Target: addiction module toxin, RelE/StbE family, from bacteria: MTAYKFVTTTTFDKEFKKLDKNVQKIIAKYIKSNLINSTNPFLKGKALTANLKGIWRYRIMNYRLLVEIKEEKFIIKALSIGHRREIYNLK

Starting nanobody, numbered sequentially along the chain: QVQLAESGGGLVQPGGSLRLSCSASGGDFDYYSFGWYRQAPGKQRELVASIGPASFGITNYADSVKGRFTISRDNVEKRVYLEMNNLKPEDTAVYYCNALRESEEYWGQGTQVTVSS

This is the structural model for those sequences.
Amino acid sequence: MTAYKFVTTTTFDKEFKKLDKNVQKIIAKYIKSNLINSTNPFLKGKALTANLKGIWRYRIMNYRLLVEIKEEKFIIKALSIGHRREIYNLK
Amino acid sequence: QVQLAESGGGLVQPGGSLRLSCSASGGDFDYYSFGWYRQAPGKQRELVASIGPASFGITNYADSVKGRFTISRDNVEKRVYLEMNNLKPEDTAVYYCNALRESEEYWGQGTQVTVSS
């Protein structure tokens, strides 16, 4: 019903730009299909906090996508994207 | 740091068409998400259409305009457009361009669209 805006952060932009073009296309398609155009964008995600902060992690092949979903503002914000082996150092 | 300027509004008959344009300056255009909002007298401002950063091309529309309106962006000329077809009196409003990145949000001054016989 209400349209969500999709936005990114400077951190995500830098990380995304380093990825191969093929990987970029896969990630963009995943976001569109499973977050923006999905009837339940939370279904495939894992909440990283007690859900009160609205931060969710998604698995895309060997990559991990971190987003913030601001339901009240209808915003989905991409926070970080990285290979699963590298994301240990981000936490 | 982003400045937005809308144009293309006006008076049009029901069933007519208009193309709104929003020029953006002062920032990294490709990284911003853009939206068109509208506000009719006595109503709250509502999102009409949005388009994601250049690398993603993700669009969304309010149900009331789906199939009639099209948002697009020209990343070379740094402009965002709203093509409005089959206009109805209920589309009458001030239309605002919006740019959003992280928590940065910018608004244009607005352009009036009036649909009346």

All structures and binding changes here are computed predictions, and none has been confirmed by measurement.

## I58K and R101N

Problem: Binder I58, in CDR2, rests against target F6, K32 and I36, while R101, in CDR3, only grazes target T8, T10 and D13. What do I58K and R101N do together?

Solution: The mutant ranks far worse, so the starting design remains the baseline. No reliable pose emerges. Lysine may suit this largely nonpolar patch poorly, but the two effects cannot be separated.

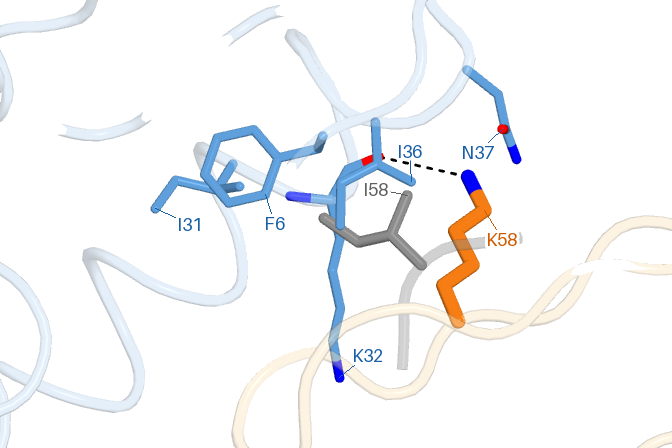
I58K near target F6, I31, K32 and I36, with the old side chain gray, the new one orange and target residues blue. In every panel, a dashed line is a polar contact in that particular model; only those that persist from model to model count as bonds in the text.

## P53G

Problem: Binder P53, in CDR2, lies against target F6. How does P53G fare?

Solution: It is predicted to bind more weakly and is dropped. G53 makes no lasting contact, and the pose shifts, costing binder S33 its hydrogen bond to the target F6 backbone. Proline's rigidity may help shape the loop.

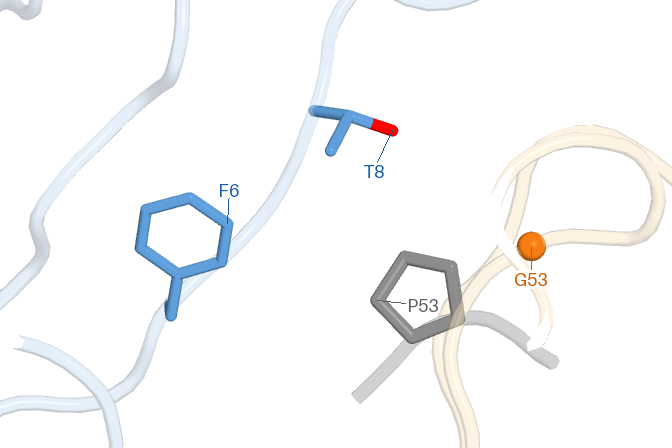
P53G beside target F6 and T8.

## Y31L

Problem: Binder Y31, in CDR1, leans on target D13. What follows from Y31L?

Solution: The predicted effect is strongly negative, and the baseline stands. The mutant has no dependable pose, so contacts cannot show why.

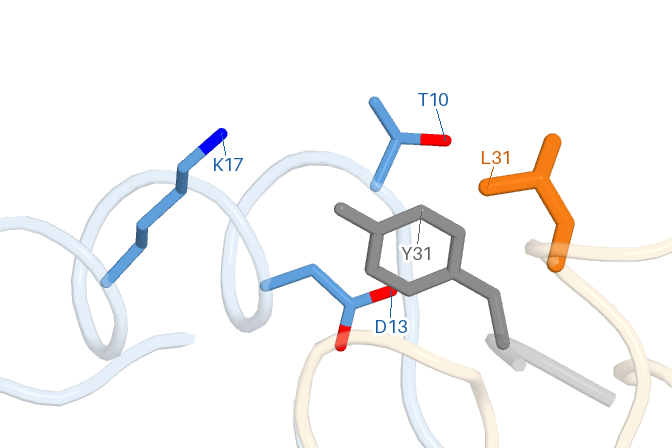
Y31L near target T10, D13 and K17.

## Y31G and L100Y

Problem: Binder Y31 touches target D13, and L100, in CDR3, sits against target K5, V7 and I75. What if Y31G is paired with L100Y?

Solution: The pair ranks worse and is discarded. Its placement is uncertain, and either the lost ring at 31 or the added bulk at 100 could be responsible.

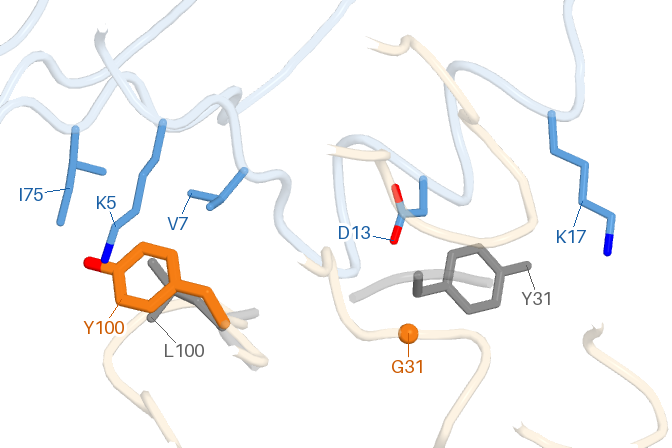
Y31G and L100Y with target K5, V7, D13, K17 and I75.

## L100E

Problem: Binder L100 meets target K5, V7 and I75. What does the acidic substitution L100E do?

Solution: The mutant is predicted to bind more tightly and becomes the baseline. E100 forms a salt bridge with target K5 and still touches V7, which binder S33 now contacts too. Pairing with the lysine's charge probably outweighs losing the I75 contact.

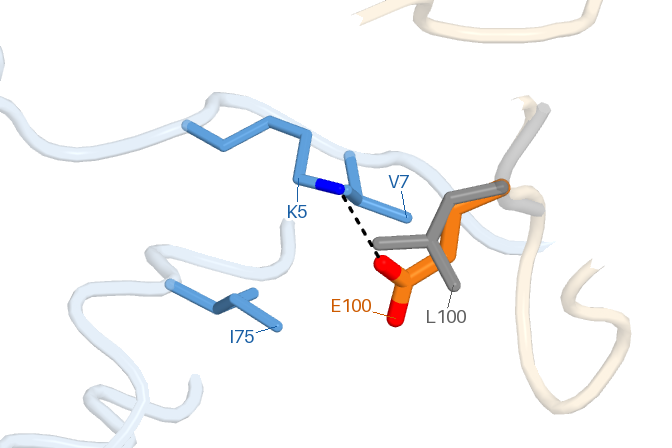
L100E beside target K5, V7 and I75.

## R101H

Problem: In the current baseline, binder R101 forms a salt bridge with target D13. How does R101H compare?

Solution: It ranks better and is carried forward with L100E. H101 hydrogen-bonds to D13 instead. A compact, less flexible partner may suit this spot, though the contacts alone do not explain the gain.

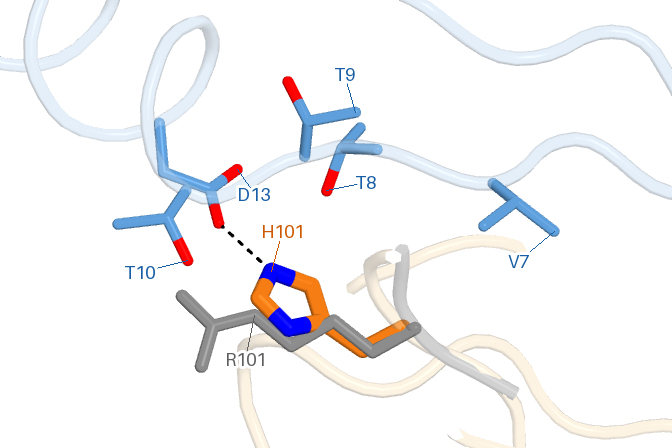
R101H near target T8, T9, T10 and D13.

## I58V

Problem: Binder I58 now nestles among target F6, I31, K32 and I36. What happens with the smaller side chain of I58V?

Solution: The predicted effect is negative, so isoleucine stays. V58 keeps K32 and I36 but loses F6 and I31, suggesting that it leaves the hydrophobic patch underfilled.

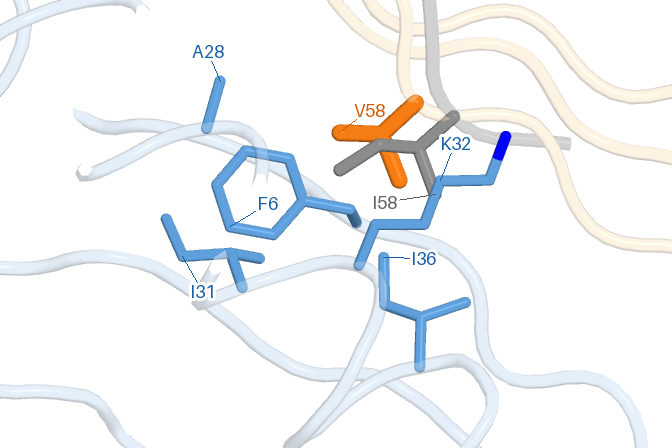
I58V among target F6, I31, K32 and I36.

## S55I

Problem: Binder S55, in CDR2, only brushes target F16. What is the effect of S55I?

Solution: The mutant is predicted to bind much more weakly and is set aside. It finds no convincing pose. Perhaps the loop cannot accommodate a branched, nonpolar side chain here.

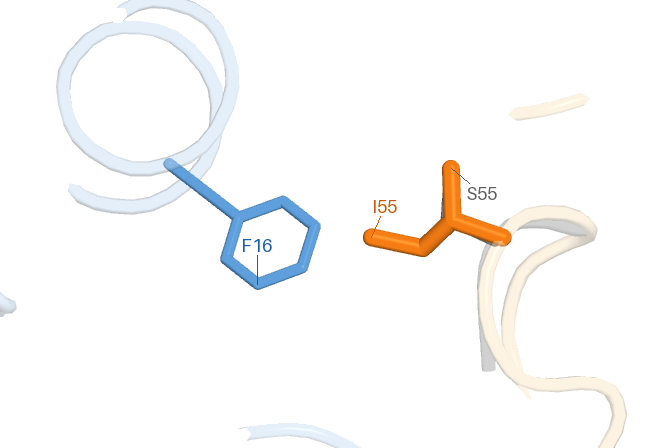
S55I, overlaid on the baseline pose, near target F16.

## Y31L in a new background

Problem: Binder Y31 still lies against target D13. What does Y31L do with E100 and H101 present?

Solution: It ranks about the same, and tyrosine is retained. L31 only skims target T8 and D13. The same substitution was very costly earlier, so the revised CDR3 may make the interface less reliant on Y31.

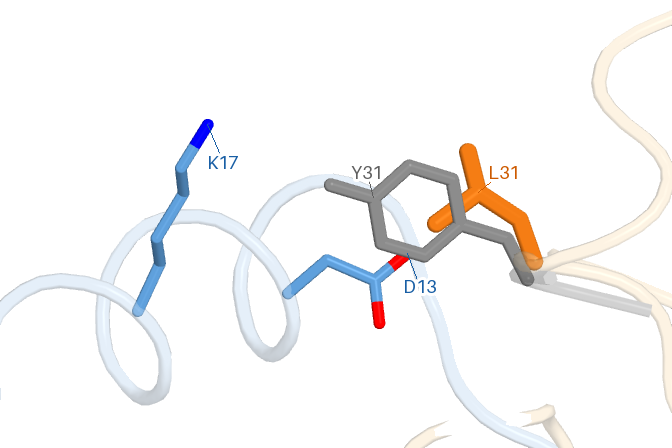
Y31L beside target D13 and K17.

## S33G and S50E

Problem: Binder S33 hydrogen-bonds to the target F6 backbone and touches V7. Binder S50, in CDR2, hydrogen-bonds to the target Y4 backbone and touches K5. How do S33G and S50E fare together?

Solution: The predicted effect is strongly negative, and neither is kept. The pose is unresolved. Glycine removes a bonding hydroxyl and glutamate may crowd the target strand, but either could be the cause.

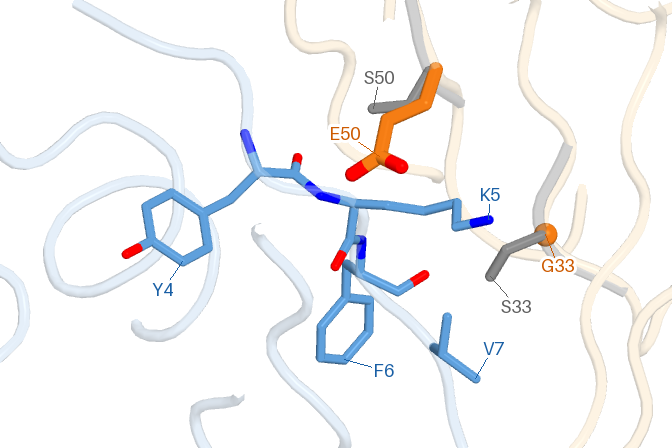
S33G and S50E, overlaid on the baseline pose, along target Y4, K5, F6 and V7.

## E102K

Problem: Binder E102, in CDR3, pairs backbone to backbone with target T8, touches T9, and hydrogen-bonds to T10's backbone and side chain. Its own backbone also bonds to target K77. What does the charge reversal E102K do?

Solution: The mutant ranks far worse and is dropped. No trustworthy pose remains. Lysine cannot accept hydrogen bonds as a carboxylate does, which probably undoes the grip on T10.

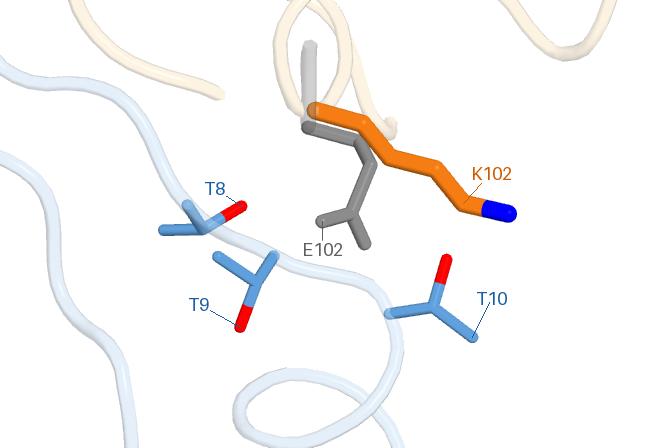
E102K, overlaid on the baseline pose, beside target T8, T9 and T10.

## S50E and T59S

Problem: Binder S50 contacts target Y4 and K5, while T59, in CDR2, grazes target I36 and N37. What comes of combining S50E with T59S?

Solution: Much weaker binding is predicted, and the baseline holds. The mutant cannot be placed reliably. Both mutants containing S50E fare badly, which casts suspicion on glutamate here, although it is never tested alone.

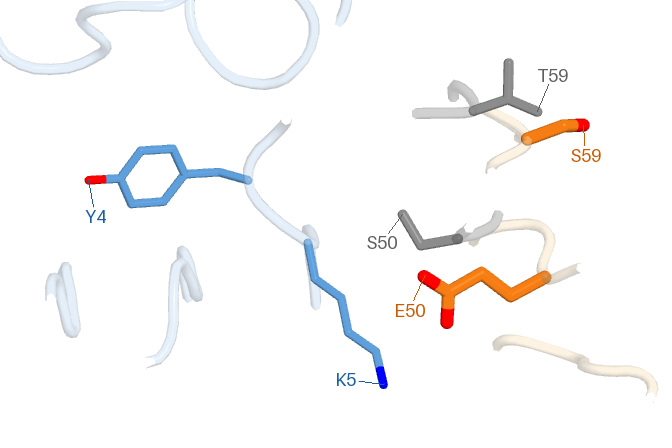
S50E and T59S, shown with target Y4 and K5.

## G52A and S103T

Problem: Binder G52, in CDR2, hardly reaches target F6, and S103, in CDR3, hardly reaches target K77. What do G52A and S103T change?

Solution: The mutant ranks better, and both substitutions join the baseline. Each new residue still makes only slight contact. Binder F56 gains contact with target T8, while P53 and I58 ease off F6. Subtle loop adjustments may be responsible, but neither substitution can be credited alone.

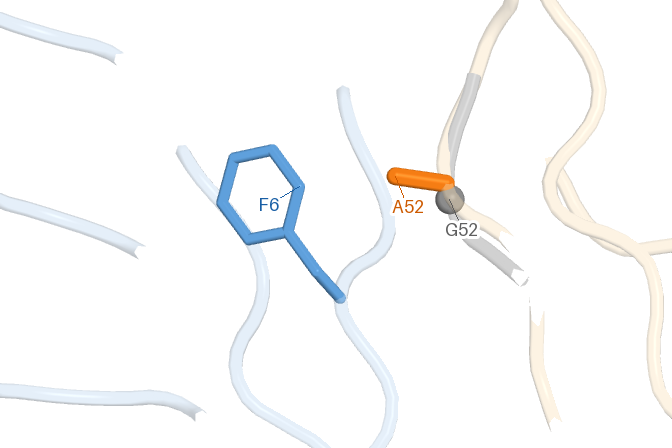
G52A beside target F6.

## A52D

Problem: Binder A52 sits at the fringe of target F6. How does A52D compare?

Solution: It is predicted to bind far more weakly, so alanine stays. D52 remains marginal to F6. Binder H101 gains target T9, but framework N60 loses its hydrogen bond to the target I36 backbone and D63 leaves target M1. An unpaired charge near an aromatic ring is plausibly costly.

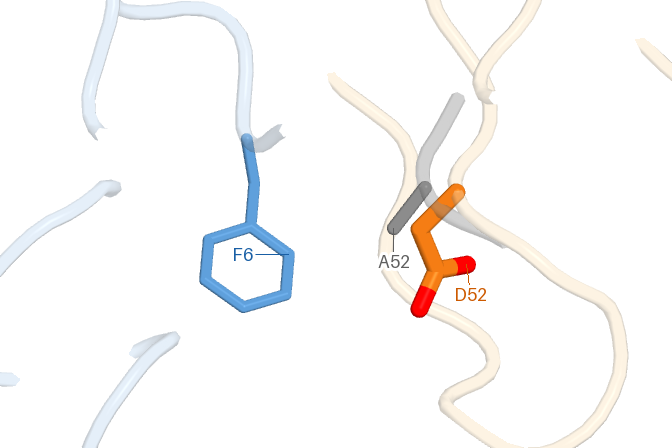
A52D beside target F6.

## I58Y

Problem: Binder I58 now contacts target I31, K32 and I36. What does the larger ring of I58Y do?

Solution: The predicted effect is neutral, and the baseline is unchanged. Y58 keeps those contacts, reaches target F6 and hydrogen-bonds to the A28 backbone. However, binder F56 loses target T8 and N60 loses target I36, so gains and losses seem to cancel.

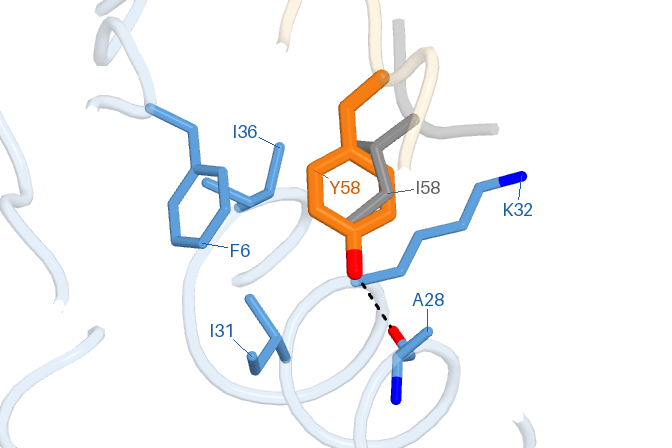
I58Y among target F6, A28, I31, K32 and I36.

## P53T

Problem: Binder P53 now only brushes target F6 and T8. What follows from P53T?

Solution: The mutant ranks far worse and is discarded. T53 touches and hydrogen-bonds to target D13, and binder F56 gains target I31, while N60 loses its bond to the target I36 backbone. As with glycine, losing proline's constraint on the loop may matter more than any new contact.

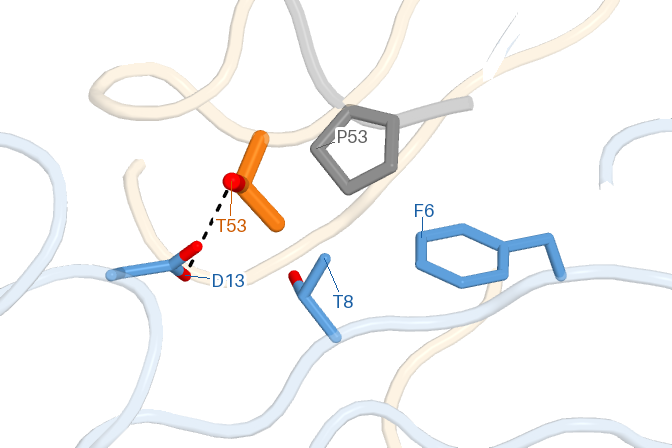
P53T near target F6, T8 and D13.

## I58L

Problem: Binder I58 lies against target I31, K32 and I36. How does its isomer fare in I58L?

Solution: Weaker binding is predicted, and isoleucine remains. L58 keeps only K32. Leucine has the same size but branches differently, so shape appears to govern coverage of this patch.

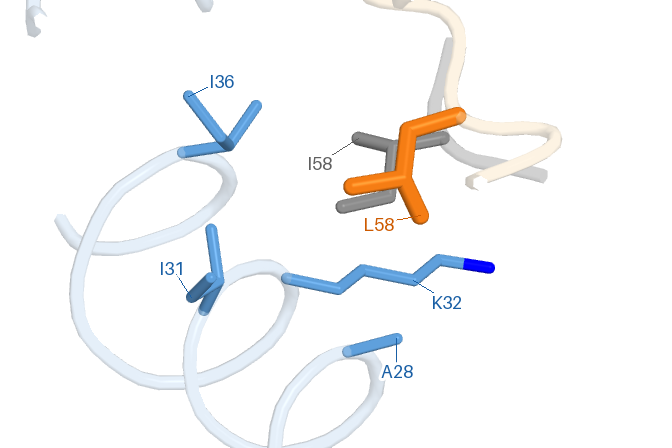
I58L near target A28, I31, K32 and I36.

## T103W

Problem: Binder T103 makes only glancing contact with target K77. What does T103W do?

Solution: It ranks about the same and is not adopted. W103 merely skims target K70 and K77, while binder H101 gains target T9. The ring probably remains mostly exposed to solvent.

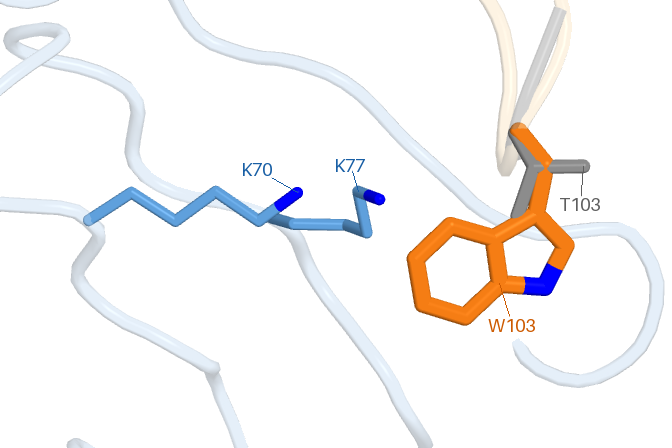
T103W near target K70 and K77.

## What this target wants

The best design carries G52A, L100E, R101H and S103T. It ranks far better than the start, and its interface is modelled with confidence.

Final sequence: QVQLAESGGGLVQPGGSLRLSCSASGGDFDYYSFGWYRQAPGKQRELVASIAPASFGITNYADSVKGRFTISRDNVEKRVYLEMNNLKPEDTAVYYCNAEHETEEYWGQGTQVTVSS

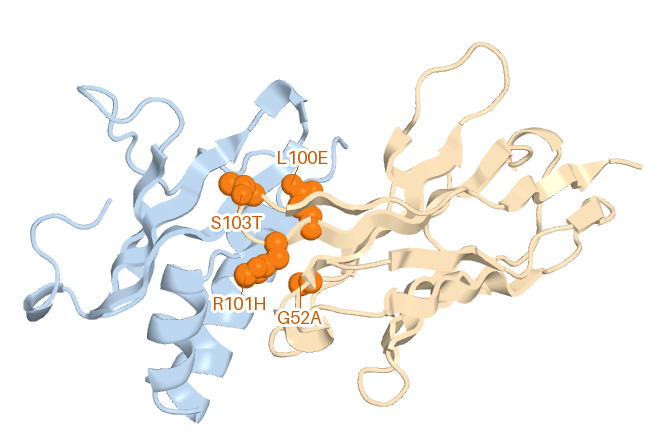
The final complex, with the target pale blue, the binder pale orange and the side chains that differ from the start as orange spheres.

The predictions favor polar partners along the target's N-terminal strand and the adjoining helix. Binder E100 pairs with target K5, supported by hydrogen bonds from Y37 and N98. Binder S33 and N60 bond to the strand's backbone, E102 grips target T8 through T10, and H101 bonds to target D13.

They also favor well-fitted hydrophobic side chains in CDR2. Binder F56, never substituted, covers target F6, T8, F12, F16 and A28. Position 58 needs to span target I31 through I36, which isoleucine and tyrosine do better than valine or leucine. Proline at 53 and a small, uncharged residue at 52 are preferred, while 103 tolerates bulk and 31 accepts leucine once CDR3 is revised.

The predictions argue against lysine at 102, aspartate at 52, isoleucine at 55, and glycine or threonine at 53. Glutamate at 50 and lysine at 58 are also suspect, though each is seen only alongside another substitution.